# A nanobody against the MGS-like domain of carbamoyl phosphate synthase

Target sequence: ERIPKTGKVFLSVNDADKPRLLPIARQLQESGYGLCATLGTAKFLREHGVAVQIINKVREGRPNIVDAIKNGEIAMVINTVSGLAETVTDGHAIRRSALQQKVFLQTTLAGAEALAGSVEYLADSEVYSLQDLHQRLL

Starting nanobody: QVQLVETGGGLVQPGGSLRLSCTASGFDLRYYWITWYRQAPGKQRELVAVITARRNKTNYTDSVRGRFTISRDNTKNMVYLQMNSLKPEDTAVYYCNVNYWDSWGQGTQVTVSS

Predicted starting complex, target first:
């Protein structure tokens, strides 16, 4: 298993999941990841003091999250949105793009919680190399 | 909205020292990795130093290692870059940033010359 050490994590979750996302997002930030999210998720996180950048859904215009994944800007995707017609269509595009670009993908909050704990443990035990520092410029 | 403000730059002679400060409005710097960057005229922005959240681990680019020290004061919500033994090649605008944030502040100018 190869969890990326650096980069941005994309977050998009159902309204019901947003409170559980908050501690996950904070753990990821404390581990050095940047955060980006669709508007609704980003507004919730910002209201709770979490620095996050807004990125468009597929249907909201370009550049969107699929563009960012294809451009290599996203290290990990946490997308728990499921269910009905329009939501499913956006979720499929995001998940397909992540799989095609071999971007680390979590589709459940339980998986995202486990991921956040794993990267927190690794970040506490690691000293970043000069190469890792230079990647933050990209 | 995240806004970062860099202060403490100025004109200094070679061998001198400066201490830069990074502050933020609207969020708590304690929970973020803070990175200092610099950009000299006509050059790409380069990473200078990083301090992690929680355990305050640090690292530096080779050209400043041993001369610059990044540190954090969580009680004041501030991060510092102590720059000692300054050289003309350290002349640049210095920026702080958090965790891959896309937008940049105005920075603070450091000029090292006789």
């Amino acid at each position: 298993e190869r969890i990326p050490k650096t980069g941005k994590v994309f977050l998009s979750v159902n309204d019901a999941d947003k409170p559980r996302l908050l501690p996950i997002a904070r753990q990821l930030q404390e581990s050095g990841y940047g955060l980006c999210a669709t508007l609704g998720t980003a507004k919730f996180l910002r209201e709770h003091g979490v620095a996050v950048q807004i990125i468009n859904k597929v249907r909201e215009g370009r550049p969107n999250i699929v563009d960012a994944i294809k451009n290599g800007e996203i290290a990990m995707v946490i997308n728990t949105v499921s269910g009905l017609a329009e939501t499913v269509t956006d979720g499929h595009a995001i998940r397909r793009s992540a799989l095609q670009q071999k971007v680390f993908l979590q589709t459940t909050l339980a998986g995202a919680e486990a991921l956040a704990g794993s990267v927190e443990y690794l970040a506490d035990s690691e000293v970043y190399s000069l190469q890792d520092l230079h990647q933050r410029l990209l | 909205q995240v806004q970062l403000v860099e202060t403490g730059g100025g004109l200094v002679q070679p061998g001198g020292s400066l201490r830069l400060s990074c502050t933020a409005s609207g969020f708590d710097l304690r929970y973020y990795w803070i990175t200092w960057y610099r950009q000299a005229p006509g050059k790409q922005r380069e990473l200078v130093a990083v301090i992690t959240a929680r355990r305050n681990k640090t690292n530096y680019t080779d050209s400043v290692r041993g001369r610059f020290t990044i540190s954090r004061d969580n009680t004041k919500n501030m991060v510092y870059l102590q720059m000692n033994s300054l050289k003309p090649e350290d002349t640049a605008v210095y920026y702080c940033n958090v965790n891959y944030w896309d937008s940049w502040g105005q920075g603070t100018q450091v000029t090292v010359s006789s």

The target is the MGS-like domain of the carbamoyl phosphate synthase large chain from Pasteurella multocida. Its site includes an acidic patch (E30, E120, D124), a glycine-containing stretch (G32, Y33, G34) near A51 and Q53, and hydrophobic residues toward the C-terminus (Y128, L130, L133, L137).

Numbering runs sequentially along each chain and follows no antibody scheme. All structures and outcomes here are computed, and none has been tested at the bench. Each step mutates the baseline, meaning the best design so far.

## CDR3 and CDR1

Step 1. Were the binder to carry Y100T, how would it fare against the baseline?

Result: Predicted to be worse, so Y100 stays. This CDR3 tyrosine lies against target T6, G7, K8, G34 and R136 and hydrogen-bonds to the G7 backbone. Threonine touches only target G34 and A51, and the main-chain bond to target Q53 also disappears. It is probably too short to reach across this surface.

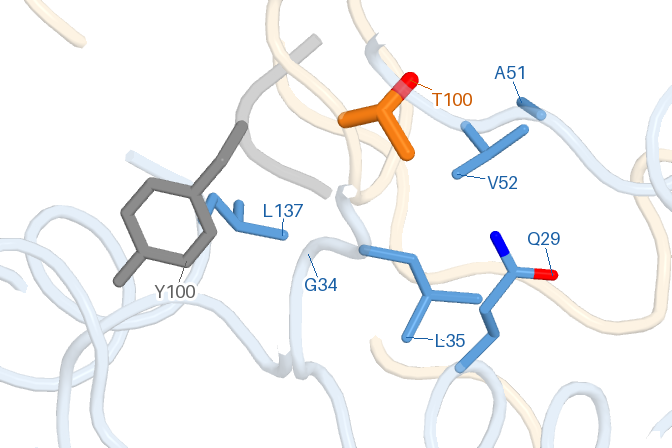
Y100T near target G34, A51 and L137, with the old binder laid onto the new pose, the old side chain gray, the new one orange and target residues blue. The close-ups each come from a single predicted structure, whose polar contacts are dashed; the text goes by what most predictions agree on, which may be fewer bonds.

Step 2. Is the Y31H variant a stronger binder than the baseline, or a weaker one?

Result: A stronger one in the prediction, and it becomes the baseline. In CDR1, tyrosine simply rests on target E30. Histidine hydrogen-bonds to E30, adds a backbone-to-backbone bond with it, and contacts target R26. A smaller polar ring seems to suit these charged neighbors.

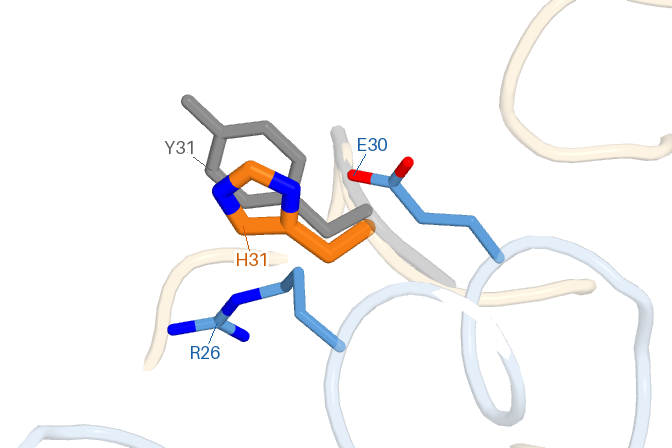
Y31H beside target R26 and E30.

Step 3. What is the expected effect of Y32W on binding?

Result: Essentially none is expected, and Y32 stays. Either ring lies on target Q29 and A51, but tryptophan lacks tyrosine's hydrogen bonds to them. This suggests that packing matters more than those bonds at this CDR1 position.

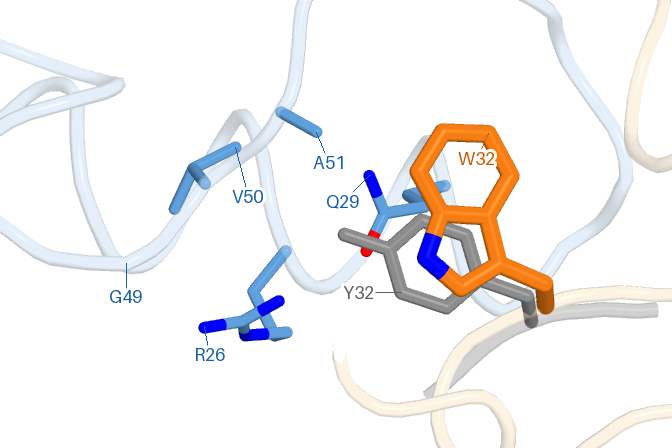
Y32W with target Q29, G49 and A51.

Step 4. How would a binder carrying Y100H compare with the baseline?

Result: Predicted to be better, and H100 is carried forward. Histidine preserves the hydrogen bonds that tyrosine makes in this baseline, to target T6 and the G7 backbone. Its packing shifts away from target R136 and L137 toward Y33 and G34. Taken with threonine, this points to a ring that reaches those partners, with the more compact ring perhaps fitting best.

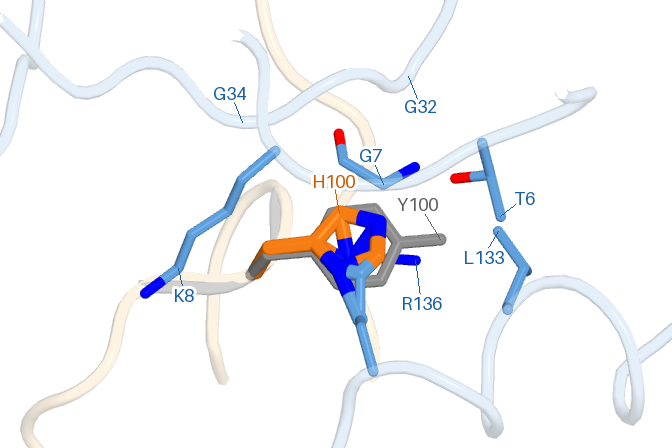
Y100H among target T6, G7, K8 and G34.

## CDR2 together with CDR3

Step 5. Do R55K, N59I and N99L together make a stronger binder or a weaker one?

Result: A stronger one, as modelled, and all three join the baseline. In CDR2, K55 touches target D124 as arginine does. I59 gives up a hydrogen bond to the target Y128 backbone but stays against L130. In CDR3, L99 loses bonds to the backbones of target Q29 and Y33, keeps G32 and reaches L133. Binder H100 also gains a main-chain bond to target Q135. Matching nonpolar side chains to the target's leucines plausibly helps, though no single mutation can take the credit.

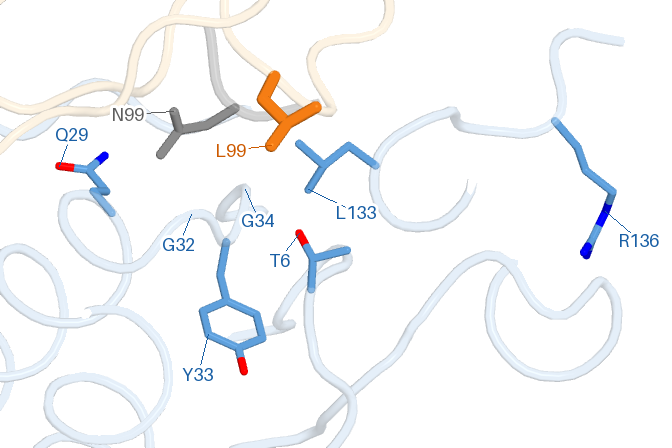
N99L with target Q29, G32, Y33 and L133.

Step 6. What should we expect from combining R54H, L99Y and S103I?

Result: Binding is expected to fall sharply, and the baseline stands. Binder R54 forms salt bridges with target E120 and D124, whereas histidine only grazes E30. Y99 loses leucine's packing against target G32 and L133. Position 103 hardly meets target Q53 with either side chain. Lost charge pairing and poorer packing are both plausible causes, and this step cannot separate them.

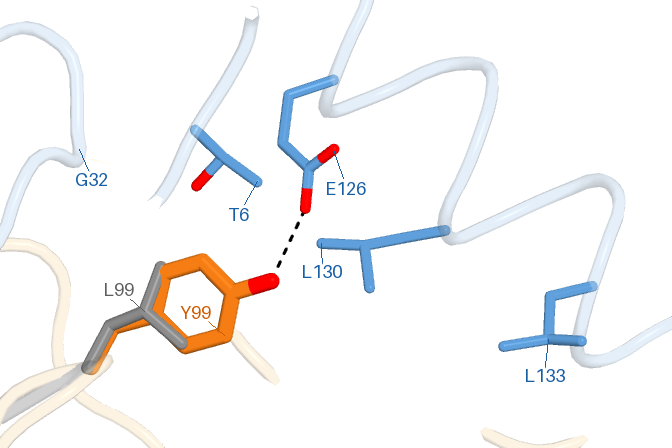
L99Y with target T6, G32 and L133.

## CDR1 and the interface rim

Step 7. Were the binder to carry F27Y, how would it fare?

Result: Predicted to be on par, so F27 stays. Phenylalanine touches target A51, and tyrosine extends to target G49 and V50. Binder Q1 also gains a hydrogen bond to target R46. The added contacts bring no evident benefit.

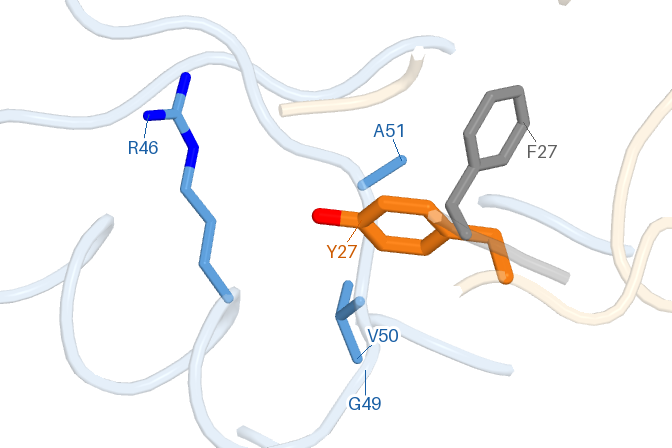
F27Y near target R46, G49, V50 and A51.

Step 8. Which describes H31D better, stronger or weaker?

Result: Far weaker in the prediction, so H31 stays. Histidine's hydrogen bond to target E30 and its contact with R26 give way to a carboxylate close to E30. Repulsion is the likely cause. The effect seems to spread, since binder H100 loses its main-chain bonds to target Q53 and Q135.

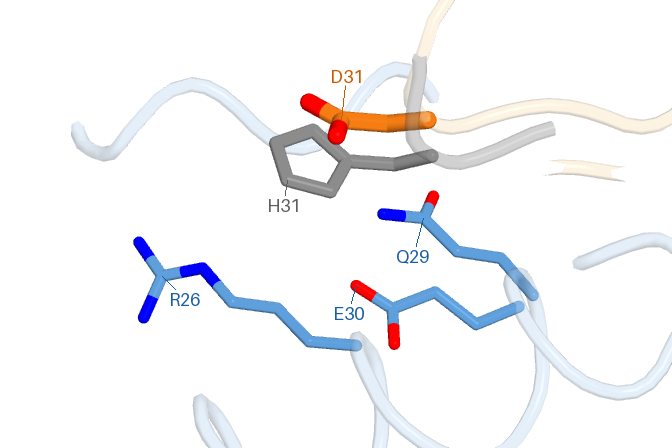
H31D beside target R26, Q29 and E30.

Step 9. In brief, what should S103A do to binding?

Result: No real change is expected, and S103 stays. Serine and alanine both just brush target Q53 from the end of CDR3, so the hydroxyl probably contributes little.

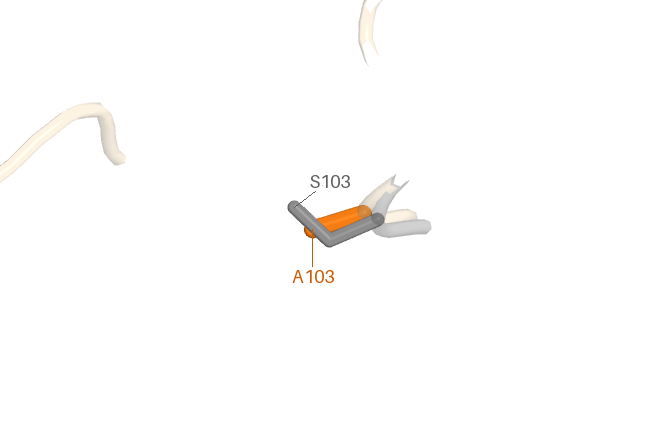
S103A, with no target residue near enough to be drawn.

Step 10. How would W33R fare relative to the baseline?

Result: Predicted to be far worse, so W33 stays. This CDR1 tryptophan hydrogen-bonds to the target E30 backbone and nestles against S31, G32, Y128 and L133, bridging separate stretches of the target. With arginine, the binder cannot be placed reliably. A flexible, charged chain presumably cannot replace the broad ring on this partly hydrophobic surface.

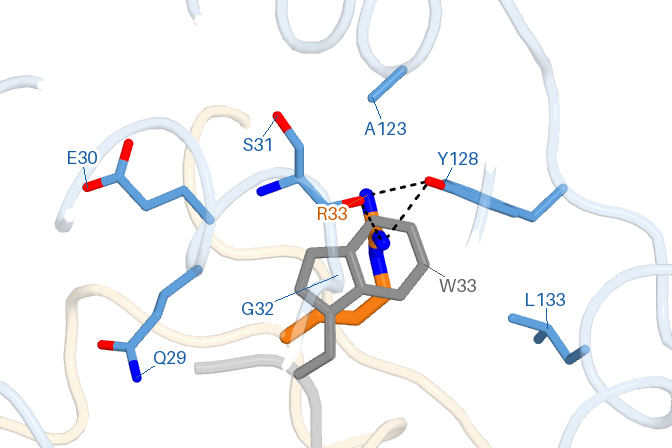
W33R with target E30, G32, Y128 and L133.

## CDR2 and neighboring CDR1

Step 11. Does R54E give a stronger binder or a weaker one?

Result: A weaker one, as computed, and R54 stays. The salt bridges to target E120 and D124 vanish, and glutamate sits near the like charges of target E30 and E120. This single mutation supports the idea that the acidic patch prefers a positive partner.

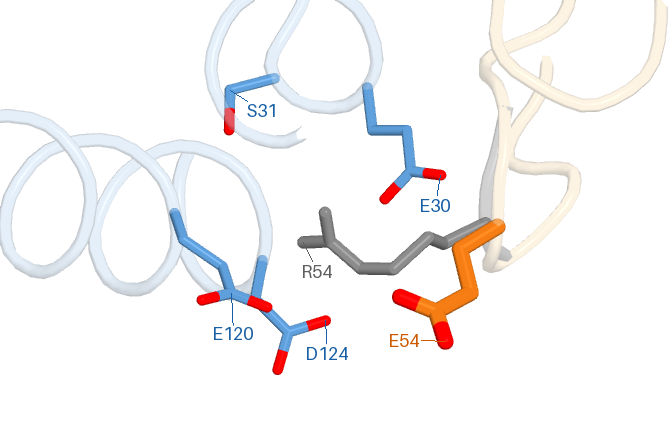
R54E among target E30, E120 and D124.

Step 12. What effect should K57H have?

Result: Binding is expected to hold about level, and K57 stays. Lysine hydrogen-bonds to the backbone of target D124, which histidine scarcely reaches. Either that bond matters little, or a new one from binder R54 to target S31 compensates.

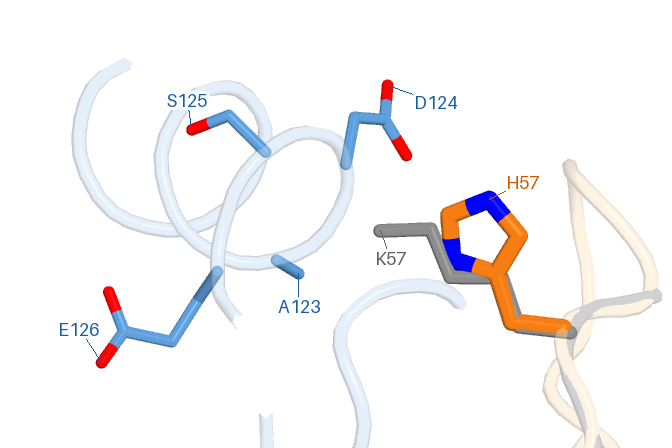
K57H near target D124 and E126.

Step 13. Were the binder to carry I59V, where would it stand?

Result: Level with the baseline in the prediction, so I59 stays. Valine keeps the contact with target L130 and also meets Y128. Either branched nonpolar side chain appears adequate.

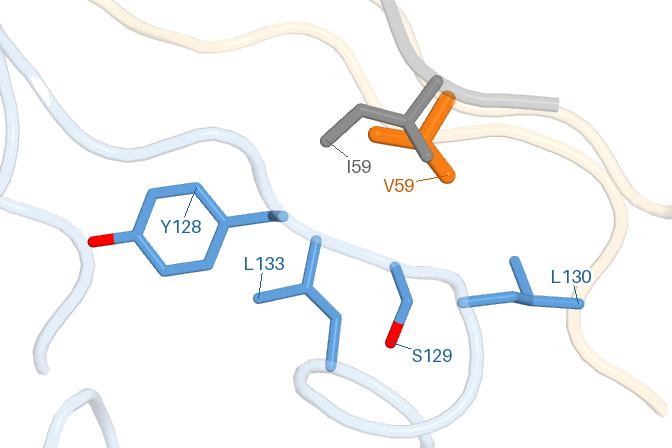
I59V with target Y128 and L130.

Step 14. Is W33T stronger or weaker than the baseline?

Result: Predicted to be far weaker, and W33 stays. No reliable binding arrangement emerges, so there are no new contacts to interpret. Threonine is probably too small to span target G32, Y128 and L133. Since it is uncharged, loss of the ring is the simplest explanation covering both it and arginine.

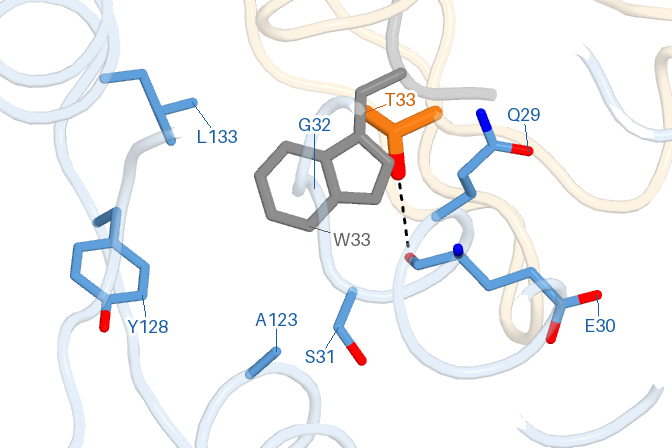
W33T with target E30, G32, Y128 and L133.

Step 15. What is the expected effect of K57R?

Result: Little or none is expected, and K57 stays. The hydrogen bond moves from the backbone of target D124 to that of E126. Together with histidine, this suggests a tolerant position.

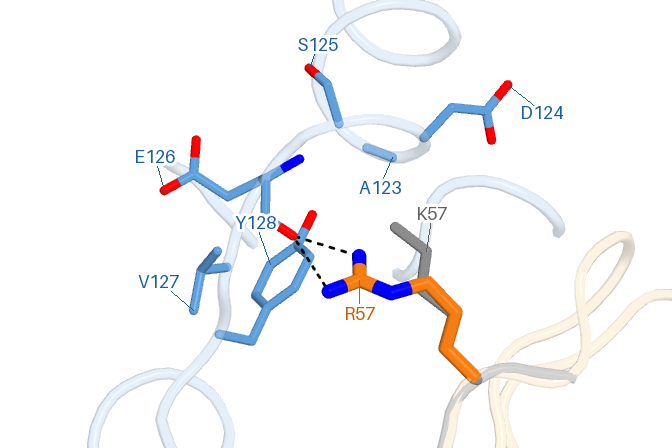
K57R near target D124, E126 and Y128.

## The whole interface

The best design carries Y31H, R55K, N59I, N99L and Y100H, and is predicted to bind far better than the starting nanobody.

Final sequence: QVQLVETGGGLVQPGGSLRLSCTASGFDLRHYWITWYRQAPGKQRELVAVITARKNKTIYTDSVRGRFTISRDNTKNMVYLQMNSLKPEDTAVYYCNVLHWDSWGQGTQVTVSS

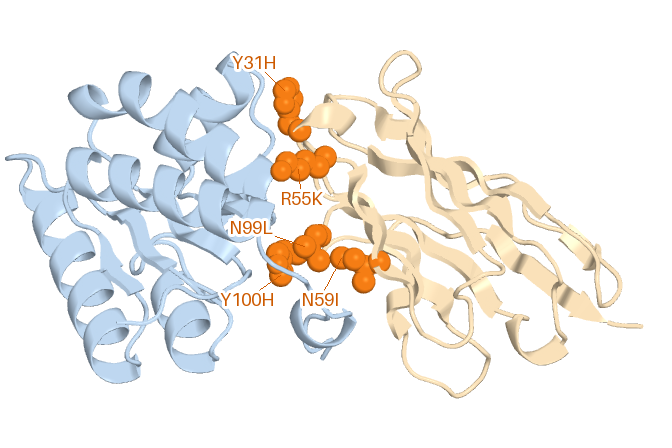
The final complex, with the target pale blue, the binder pale orange and side chains that differ from the start as orange spheres.

What does this target want from a binder? The predictions favor tryptophan at binder position 33 to bridge target G32, Y128 and L133, and arginine at 54 to pair with target E120 and D124. They favor histidine at 31 and 100, where compact rings hydrogen-bond to target E30 and to T6 and G7, respectively. Nonpolar side chains at 59 and 99, facing target L130 and L133, also look suitable, although their gain appears only jointly with R55K.

Binder positions 27, 32, 57 and 103 accept the single mutations tried without improving. The predictions argue against putting acidic residues at 31 or 54, shrinking 100 to threonine, or giving up the ring at 33.